# Fitting a nanobody to the tyrosines and arginines of a PadR regulator

A protein surface that mixes aromatic rings with positive charges poses two problems at once. The rings invite close nonpolar packing, while the charged groups must keep their water or find polar partners. The target here, an archaeal PadR family transcriptional regulator, presents such a surface to a nanobody of 119 residues. All structures and changes in binding described here come from computation, not experiment.

Target sequence: MFNEGKEKPLRRLKRKTTVENLWIYILKLLSEKPMYAYQLNRDIRDRFGFEIGSVSAYIVLYKLKNSGYVDIEWRNEGRPRKYYRITGSGRRLLKEGRAYMKKLIKMLE

Starting nanobody: QVQLAETGGGLVQPGGARTLSCAASESINSFLLMGWYRQAPGKPRELVAEIFKNGIIIYGDSLKGRFTISRDNAANTVNLQMNNLAPEDTALYYCNAESVSPNSYSLYWGQGTQVTVSS

Predicted complex (target, then binder):
Amino acid sequence: MFNEGKEKPLRRLKRKTTVENLWIYILKLLSEKPMYAYQLNRDIRDRFGFEIGSVSAYIVLYKLKNSGYVDIEWRNEGRPRKYYRITGSGRRLLKEGRAYMKKLIKMLE
Amino acid sequence: QVQLAETGGGLVQPGGARTLSCAASESINSFLLMGWYRQAPGKPRELVAEIFKNGIIIYGDSLKGRFTISRDNAANTVNLQMNNLAPEDTALYYCNAESVSPNSYSLYWGQGTQVTVSS
Repeated sequence: MFNEGKEKPLRRLKRKTTVENLWIYILKLLSEKPMYAYQLNRDIRDRFGFEIGSVSAYIVLYKLKNSGYVDIEWRNEGRPRKYYRITGSGRRLLKEGRAYMKKLIKMLE
Repeated sequence: QVQLAETGGGLVQPGGARTLSCAASESINSFLLMGWYRQAPGKPRELVAEIFKNGIIIYGDSLKGRFTISRDNAANTVNLQMNNLAPEDTALYYCNAESVSPNSYSLYWGQGTQVTVSS
């Protein structure tokens, strides 16, 4: 064997298409409604069936925000509340990401 | 009721340094995260830095490594060391904390402390 601890191919594929590309799942959830960052961890597990670390959603949200794919929607519900929402650019990116995944599956048929 | 109190703001010359402190009414280690945001007039509030309970730190993109966030457990504060300050750093700096319990999420803000960078 070449490398000890080498991850099996299917497990590596699952990791690369879930936790390491978390942005597409976040954009999908935000395309449905604005959300707090913390809600995303639970909703990803419940909706998509994989776990993420408590920090992972925050890191990806900040990258998405800085790239213009999400915005912060400040709501005054007795005090400032920070909701993230998808932008027009974010919706286009989600659509492109889904199309790319469909293309890959078709190429493997 | 969680209370956050910022100190350390004021007038500073370009190139100068400042340390902001945020005192909390509860243990700083009871929150999921604590951090700093800032807001200049006419601009949206933006992330400066956050430190998570597990020690992971996130910095805002525009800081160019000039700012450092840390916890001081003895003082029960979260501190922001700001170096090489420039006029674009002029803003109201807010401390925040996020608290999580089963079926509960809360976001707390301090009142803010003004940092003004001018010659």

Numbering runs sequentially along each chain and follows no antibody scheme. At the start, the binder's CDR1 and CDR2 loops lie against a helix bearing target V55, Y58, I59 and Y62. CDR3 reaches target Y36, Y38 and Y58, and the framework meets target W74, P80 and K82. Each mutant is made from the best design so far, the incumbent, and is compared with it.

## The tyrosine patch and the helix

In the presence of Y105M, predicted binding to the target appears diminished. Binder Y105, in CDR3, packs against target Y36 and Y38, whereas the methionine mutant has no reliable pose. A flexible chain may fill this space less well than the ring, although that is only an inference. The starting design remains the incumbent.

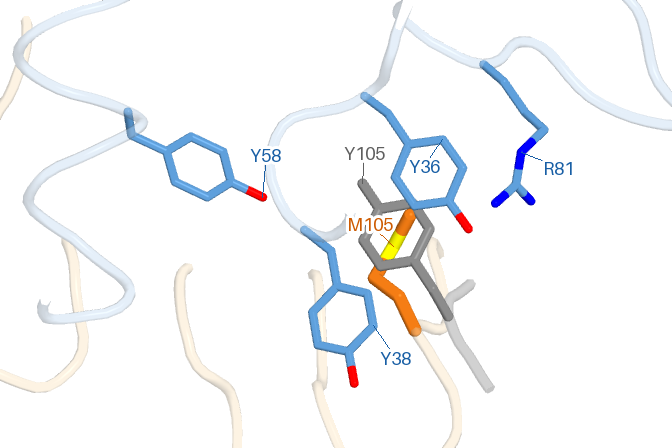
Y105M beside target Y36, Y38, Y58 and R81, with the old side chain gray, the new one orange and target residues blue. Only one of the repeated predictions is pictured each time, with dashes for its possible hydrogen bonds; a bond that most other predictions lack is treated as absent in the text.

The I58L variant is predicted to bind the target far better. In CDR2, the isoleucine touches target Y58, I59 and Y62, and the leucine keeps only I59 and Y62. Elsewhere, binder I56 shifts from target V55 to I59, and binder R45 gains a backbone hydrogen bond to target W74 and packing against P80. The salt bridge from binder E50 to target K82 disappears. Leucine branches one carbon farther from the backbone than isoleucine, which may let the whole nanobody settle differently. I58L is carried forward.

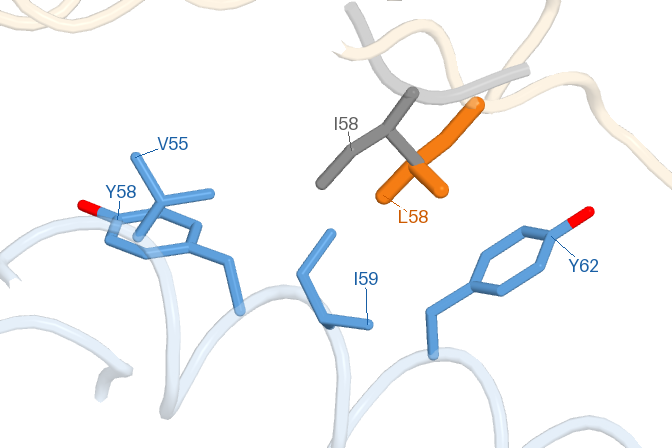
I58L with target V55, Y58, I59 and Y62.

The binder is altered by L58I/N103K, and its modelled grip is greatly loosened. The restored isoleucine still meets target I59 and Y62, and the bridge from binder E50 to target K82 returns. CDR3 position 103 has no lasting contact as either asparagine or lysine. Undoing I58L plausibly explains much of the loss, though a lysine facing a basic target may add to it. The incumbent stays.

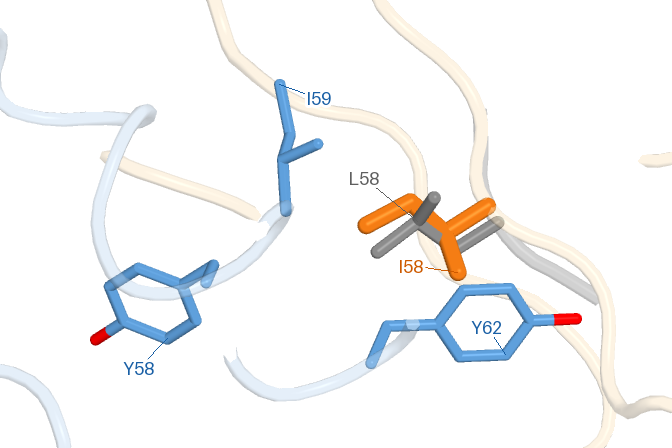
L58I with target Y58, I59 and Y62.

## The basic edge and the surrounding loops

Given L107R, the variant is expected to fall far short of the incumbent. Binder L107, in CDR3, rests on target R81 and hydrogen bonds through its backbone to R79. The mutant yields no trustworthy pose and is dropped. A likely reason is repulsion between the new arginine and those two.

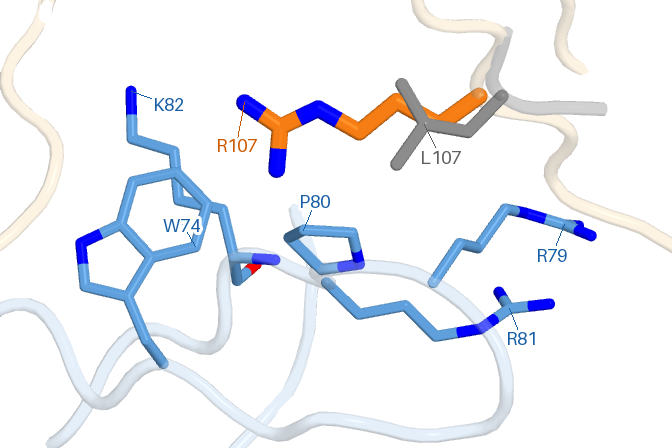
L107R laid onto the earlier design's pose, with target W74, R79, P80, R81 and K82.

With F52W/L58M/N103W/Y105I present, computed binding appears sharply diminished. These changes disturb CDR2 packing on the helix, where binder F52 covers target V55 and Y58, along with CDR3 packing on target Y36 and Y38. No dependable pose emerges, so the loss cannot be assigned to any one change. None is kept.

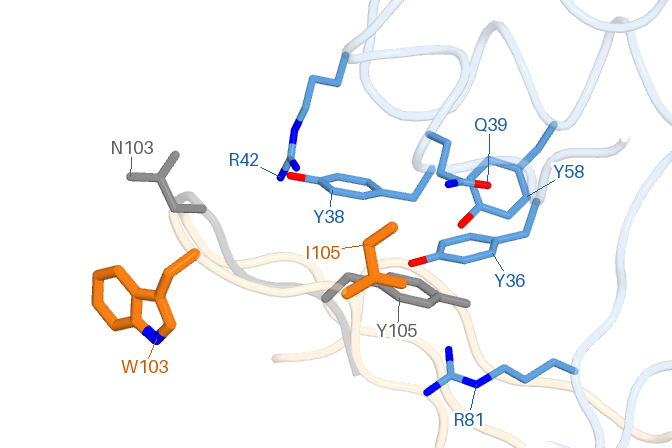
Y105I and N103W laid onto the earlier design's pose, near target Y36, Y38, R42 and R81.

The L33F/Y59F/E98H/Y105R variant probably binds far worse, according to the prediction. In the incumbent, binder L33 and E98 both lie against target Y58, and E98 also hydrogen bonds to it. Binder Y59 bonds to target Y62 through its backbone, which phenylalanine could also do. The mutant cannot be placed with confidence and is set aside. Removing an acid and adding an arginine may suit this basic surface poorly.

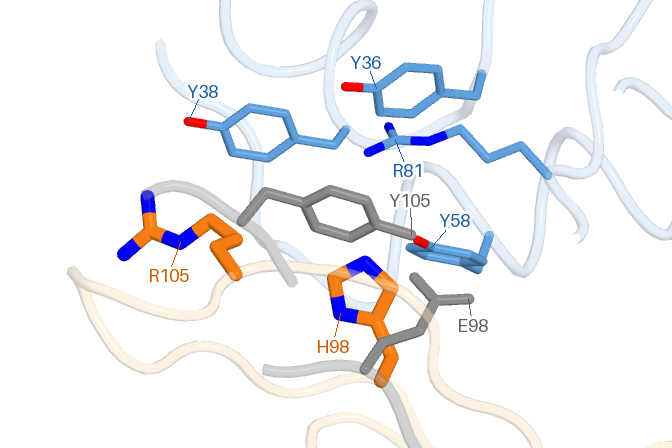
Y105R and E98H with target Y36, Y38, Y58 and R81.

Altering the binder by L33I/L107I loosens its predicted grip. Binder I33, in CDR1, still packs against target Y58. I107 keeps the backbone bond to target R79 and the contact with R81, and now leans on R79 as well. However, binder E98 loses its packing against target Y58. That may matter, but the contacts give no clear explanation. Both leucines stay.

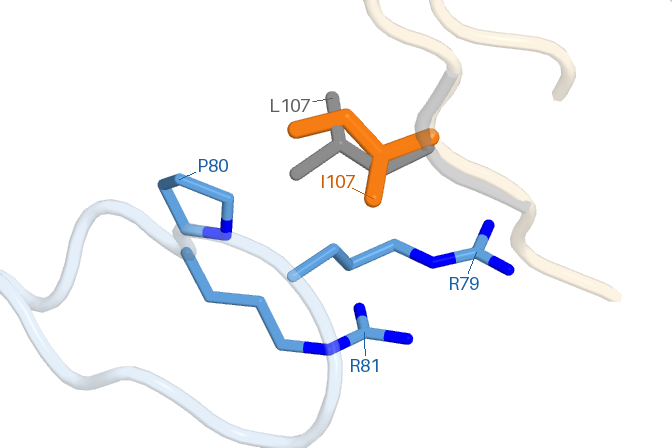
L107I with target R79, P80 and R81.

Given N103D/Y105A, the variant is expected to surpass the incumbent. Binder A105 keeps contact with target Y38 but gives up Y36, while binder L107 gains packing against target R79. D103, like the asparagine before it, has no persistent partner. Its negative charge may complement the basic surface, or the smaller alanine may let CDR3 sit closer. Neither change is tested alone, but together they show that a ring at 105 is dispensable in the model. Both are carried forward.

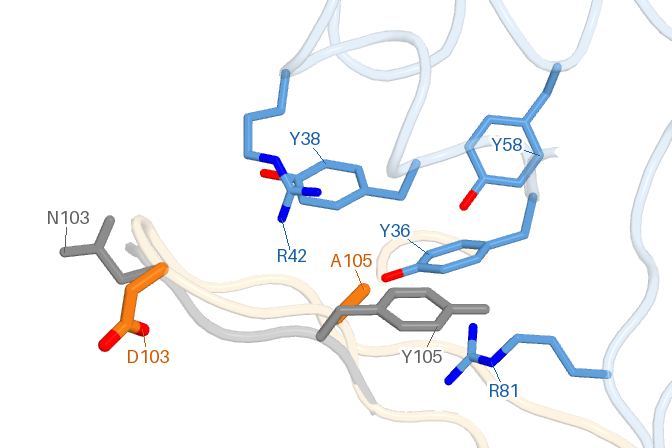
Y105A and N103D with target Y36, Y38, R42, Y58 and R81.

## CDR2 on the helix and CDR3 along the arginines

In the presence of L58F, predicted binding appears greatly diminished. Binder L58 sits against target I59 and Y62, and with phenylalanine there the complex has no convincing pose. Both residues are hydrophobic, so the difficulty is probably the size and flatness of the ring. Leucine is retained.

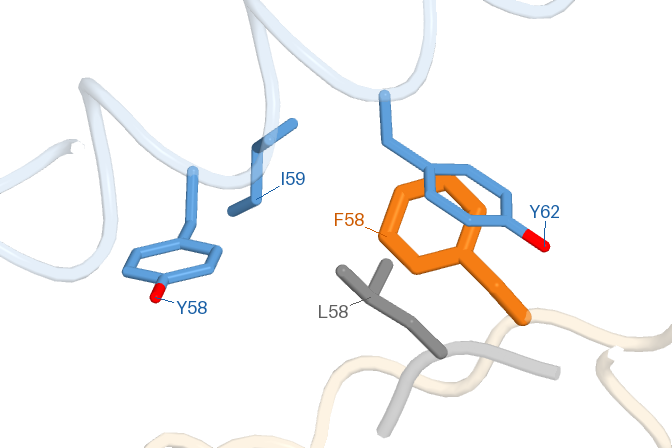
L58F with target Y58, I59 and Y62.

The S101T/S104I/S106E/L107W variant is predicted to bind better. Within CDR3, T101 preserves the serine's backbone hydrogen bond to target Y38, and I104 only grazes that ring, as its predecessor does. E106 forms a salt bridge with target R79, where serine has no regular partner. W107 keeps the leucine's contacts with target R79 and R81, extends to E77 and adds a hydrogen bond to the backbone of P80.

An indole offers a broad face for arginine side chains and an NH that can donate to a carbonyl. The new contacts therefore point to E106 and W107, although no mutant separates the four changes. All four enter the incumbent.

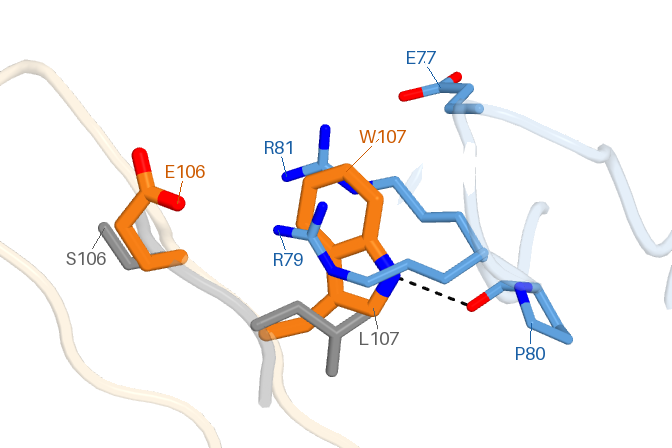
L107W and S106E with target E77, R79, P80 and R81.

The binder is altered by L58T, which greatly weakens its modelled grip. Leucine's packing against target I59 and Y62 gives way to an uncertain pose. Threonine is shorter, polar and branched next to the backbone like isoleucine. Taken with the other substitutions here, this suggests that the site selects for leucine's particular shape, and L58 stays.

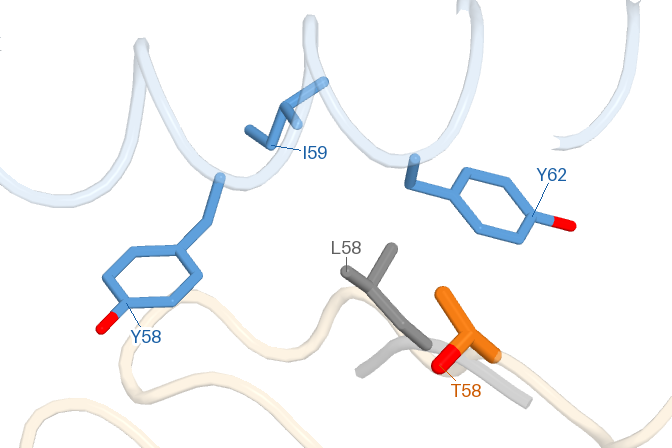
L58T with target Y58, I59 and Y62.

## CDR1 and the loops flanking the helix

Given N29D, the variant is expected to roughly equal the incumbent. This CDR1 position makes no sustained contact with the target before or after the change. Extra negative charge evidently does little this far from a partner, and the change is not adopted.

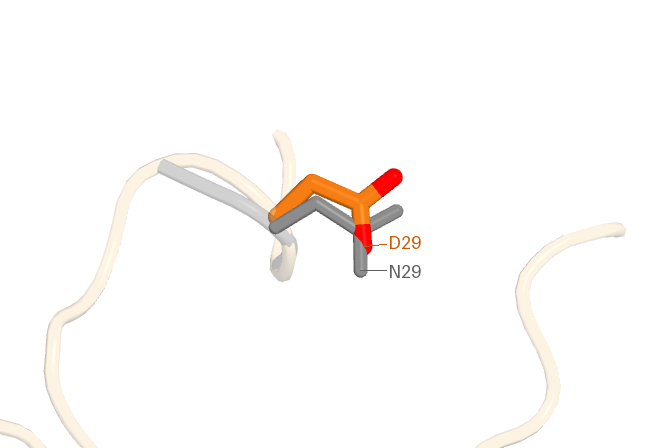
N29D, with no target residue close enough to be drawn.

With L32W present, computed binding appears much diminished. Binder L32, also in CDR1, fits against target S54 and Y58. The tryptophan mutant has no reliable placement, perhaps because the indole needs more room than the helix leaves. Leucine remains.

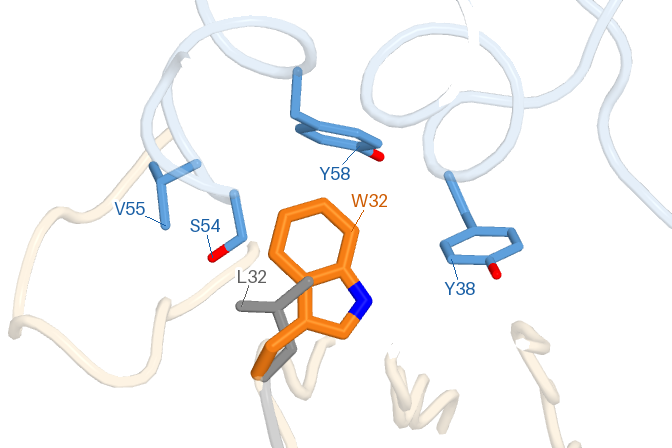
L32W with target Y38, S54, V55 and Y58.

The I56Y/D103G variant is predicted to bind far worse. In the incumbent, binder I56 packs against target I59, and D103 now makes a backbone hydrogen bond to target R42. The mutant has no credible pose and is discarded. Tyrosine might crowd the helix, while glycine removes a charge and could make CDR3 floppier. Either could be responsible.

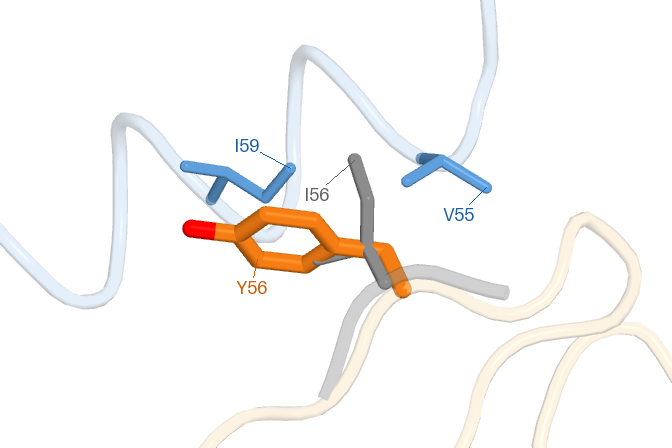
I56Y with target V55 and I59.

Altering the binder by F52W/Y59M/P102I/A105G loosens its predicted grip considerably. Binder F52 and Y59 engage the helix, P102 brushes target Y38, and A105 touches Y38 while bonding through its backbone to target R81. No pose can be trusted after these changes, and the incumbent stays. Losing proline and gaining glycine may unsettle CDR3. F52W has now appeared in two poorly scoring mutants, but never alone.

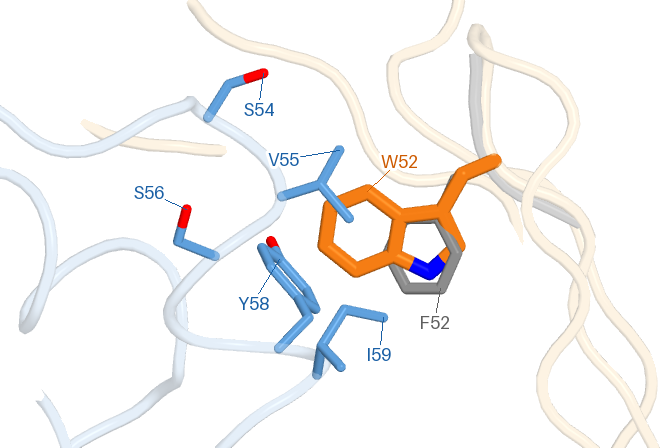
F52W laid onto the earlier design's pose, with target S54, V55, S56, Y58 and I59.

Given L33T/V100Y/A105I/E106Y, the variant is expected to fall far below the incumbent. The changes shorten the binder residue lying on target Y58, enlarge two that meet target Y38, and remove the acid paired with target R79. With no dependable pose, crowding and the missing salt bridge remain possible causes only. Nothing is carried forward.

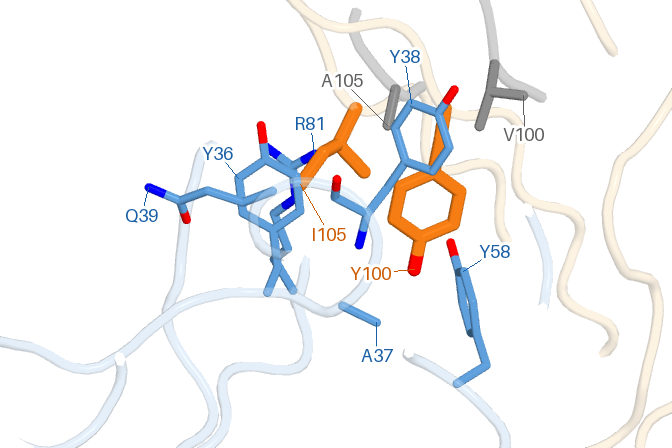
A105I and V100Y laid onto the earlier design's pose, near target Y36, Y38, Y58 and R81.

In the presence of L32G/N54M/E98W/D103Y, predicted binding appears severely diminished. Binder L32 and E98 both hold target Y58 in the incumbent, N54 skims target V55, and the backbone of D103 bonds to target R42. The mutant's pose is unresolved. Stripping away the leucine side chain and replacing two acids with bulky rings could each contribute, and the incumbent stands.

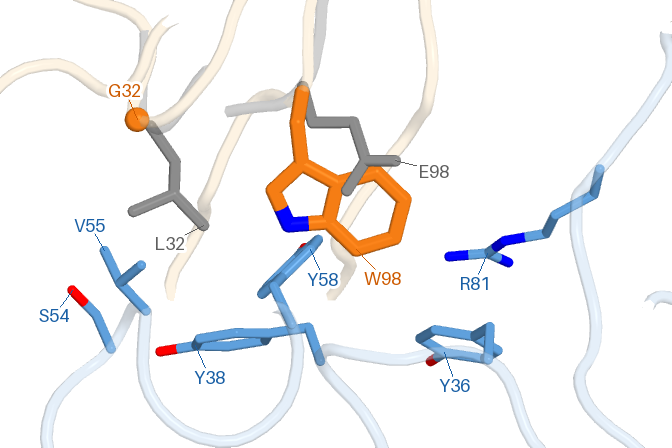
E98W and L32G laid onto the earlier design's pose, near target Y38, S54, V55 and Y58.

## The whole interface

The best design overall carries I58L, S101T, N103D, S104I, Y105A, S106E and L107W. It is predicted to bind far better than the starting nanobody, and its interface is modelled with confidence.

Final nanobody: QVQLAETGGGLVQPGGARTLSCAASESINSFLLMGWYRQAPGKPRELVAEIFKNGIILYGDSLKGRFTISRDNAANTVNLQMNNLAPEDTALYYCNAESVTPDIAEWYWGQGTQVTVSS

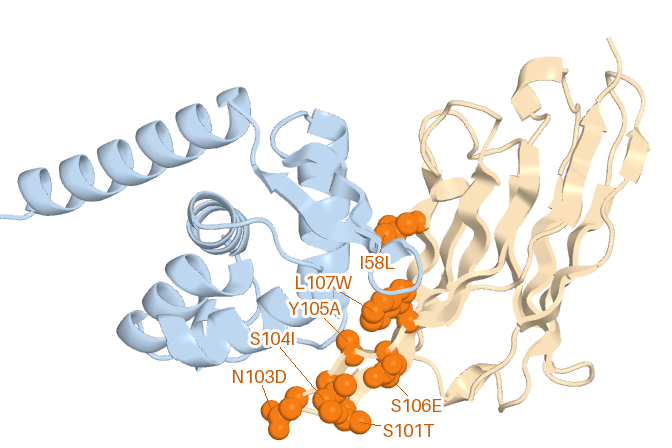
The final complex, with the target pale blue, the binder pale orange and side chains that differ from the start shown as orange spheres.

On the target's helix, the predictions favor closely fitted nonpolar side chains. Binder L58 against target I59 and Y62 is the clearest case, outperforming isoleucine, phenylalanine and threonine in single changes. Binder L32, L33 and F52 surround target Y58, with E98 supplying a hydrogen bond, while I56 covers target I59.

Around target Y38, the favored design uses compact V100 and A105, with backbone hydrogen bonds from T101, D103 and A105 to target Y38, R42 and R81, respectively. At the basic edge it pairs an acid, E106, with target R79 and lays a broad aromatic, W107, along R79 and R81, though these preferences rest on grouped changes. Binder framework residues Y37, R45 and W109 together hold target W74, P80 and K82, and binder L47 meets target Y62.

The predictions argue against larger rings at binder positions 32 and 58 and against positive charge at 107. They favor acidic and aromatic side chains where these can reach the target's arginines, with leucine's shape preserved against the helix.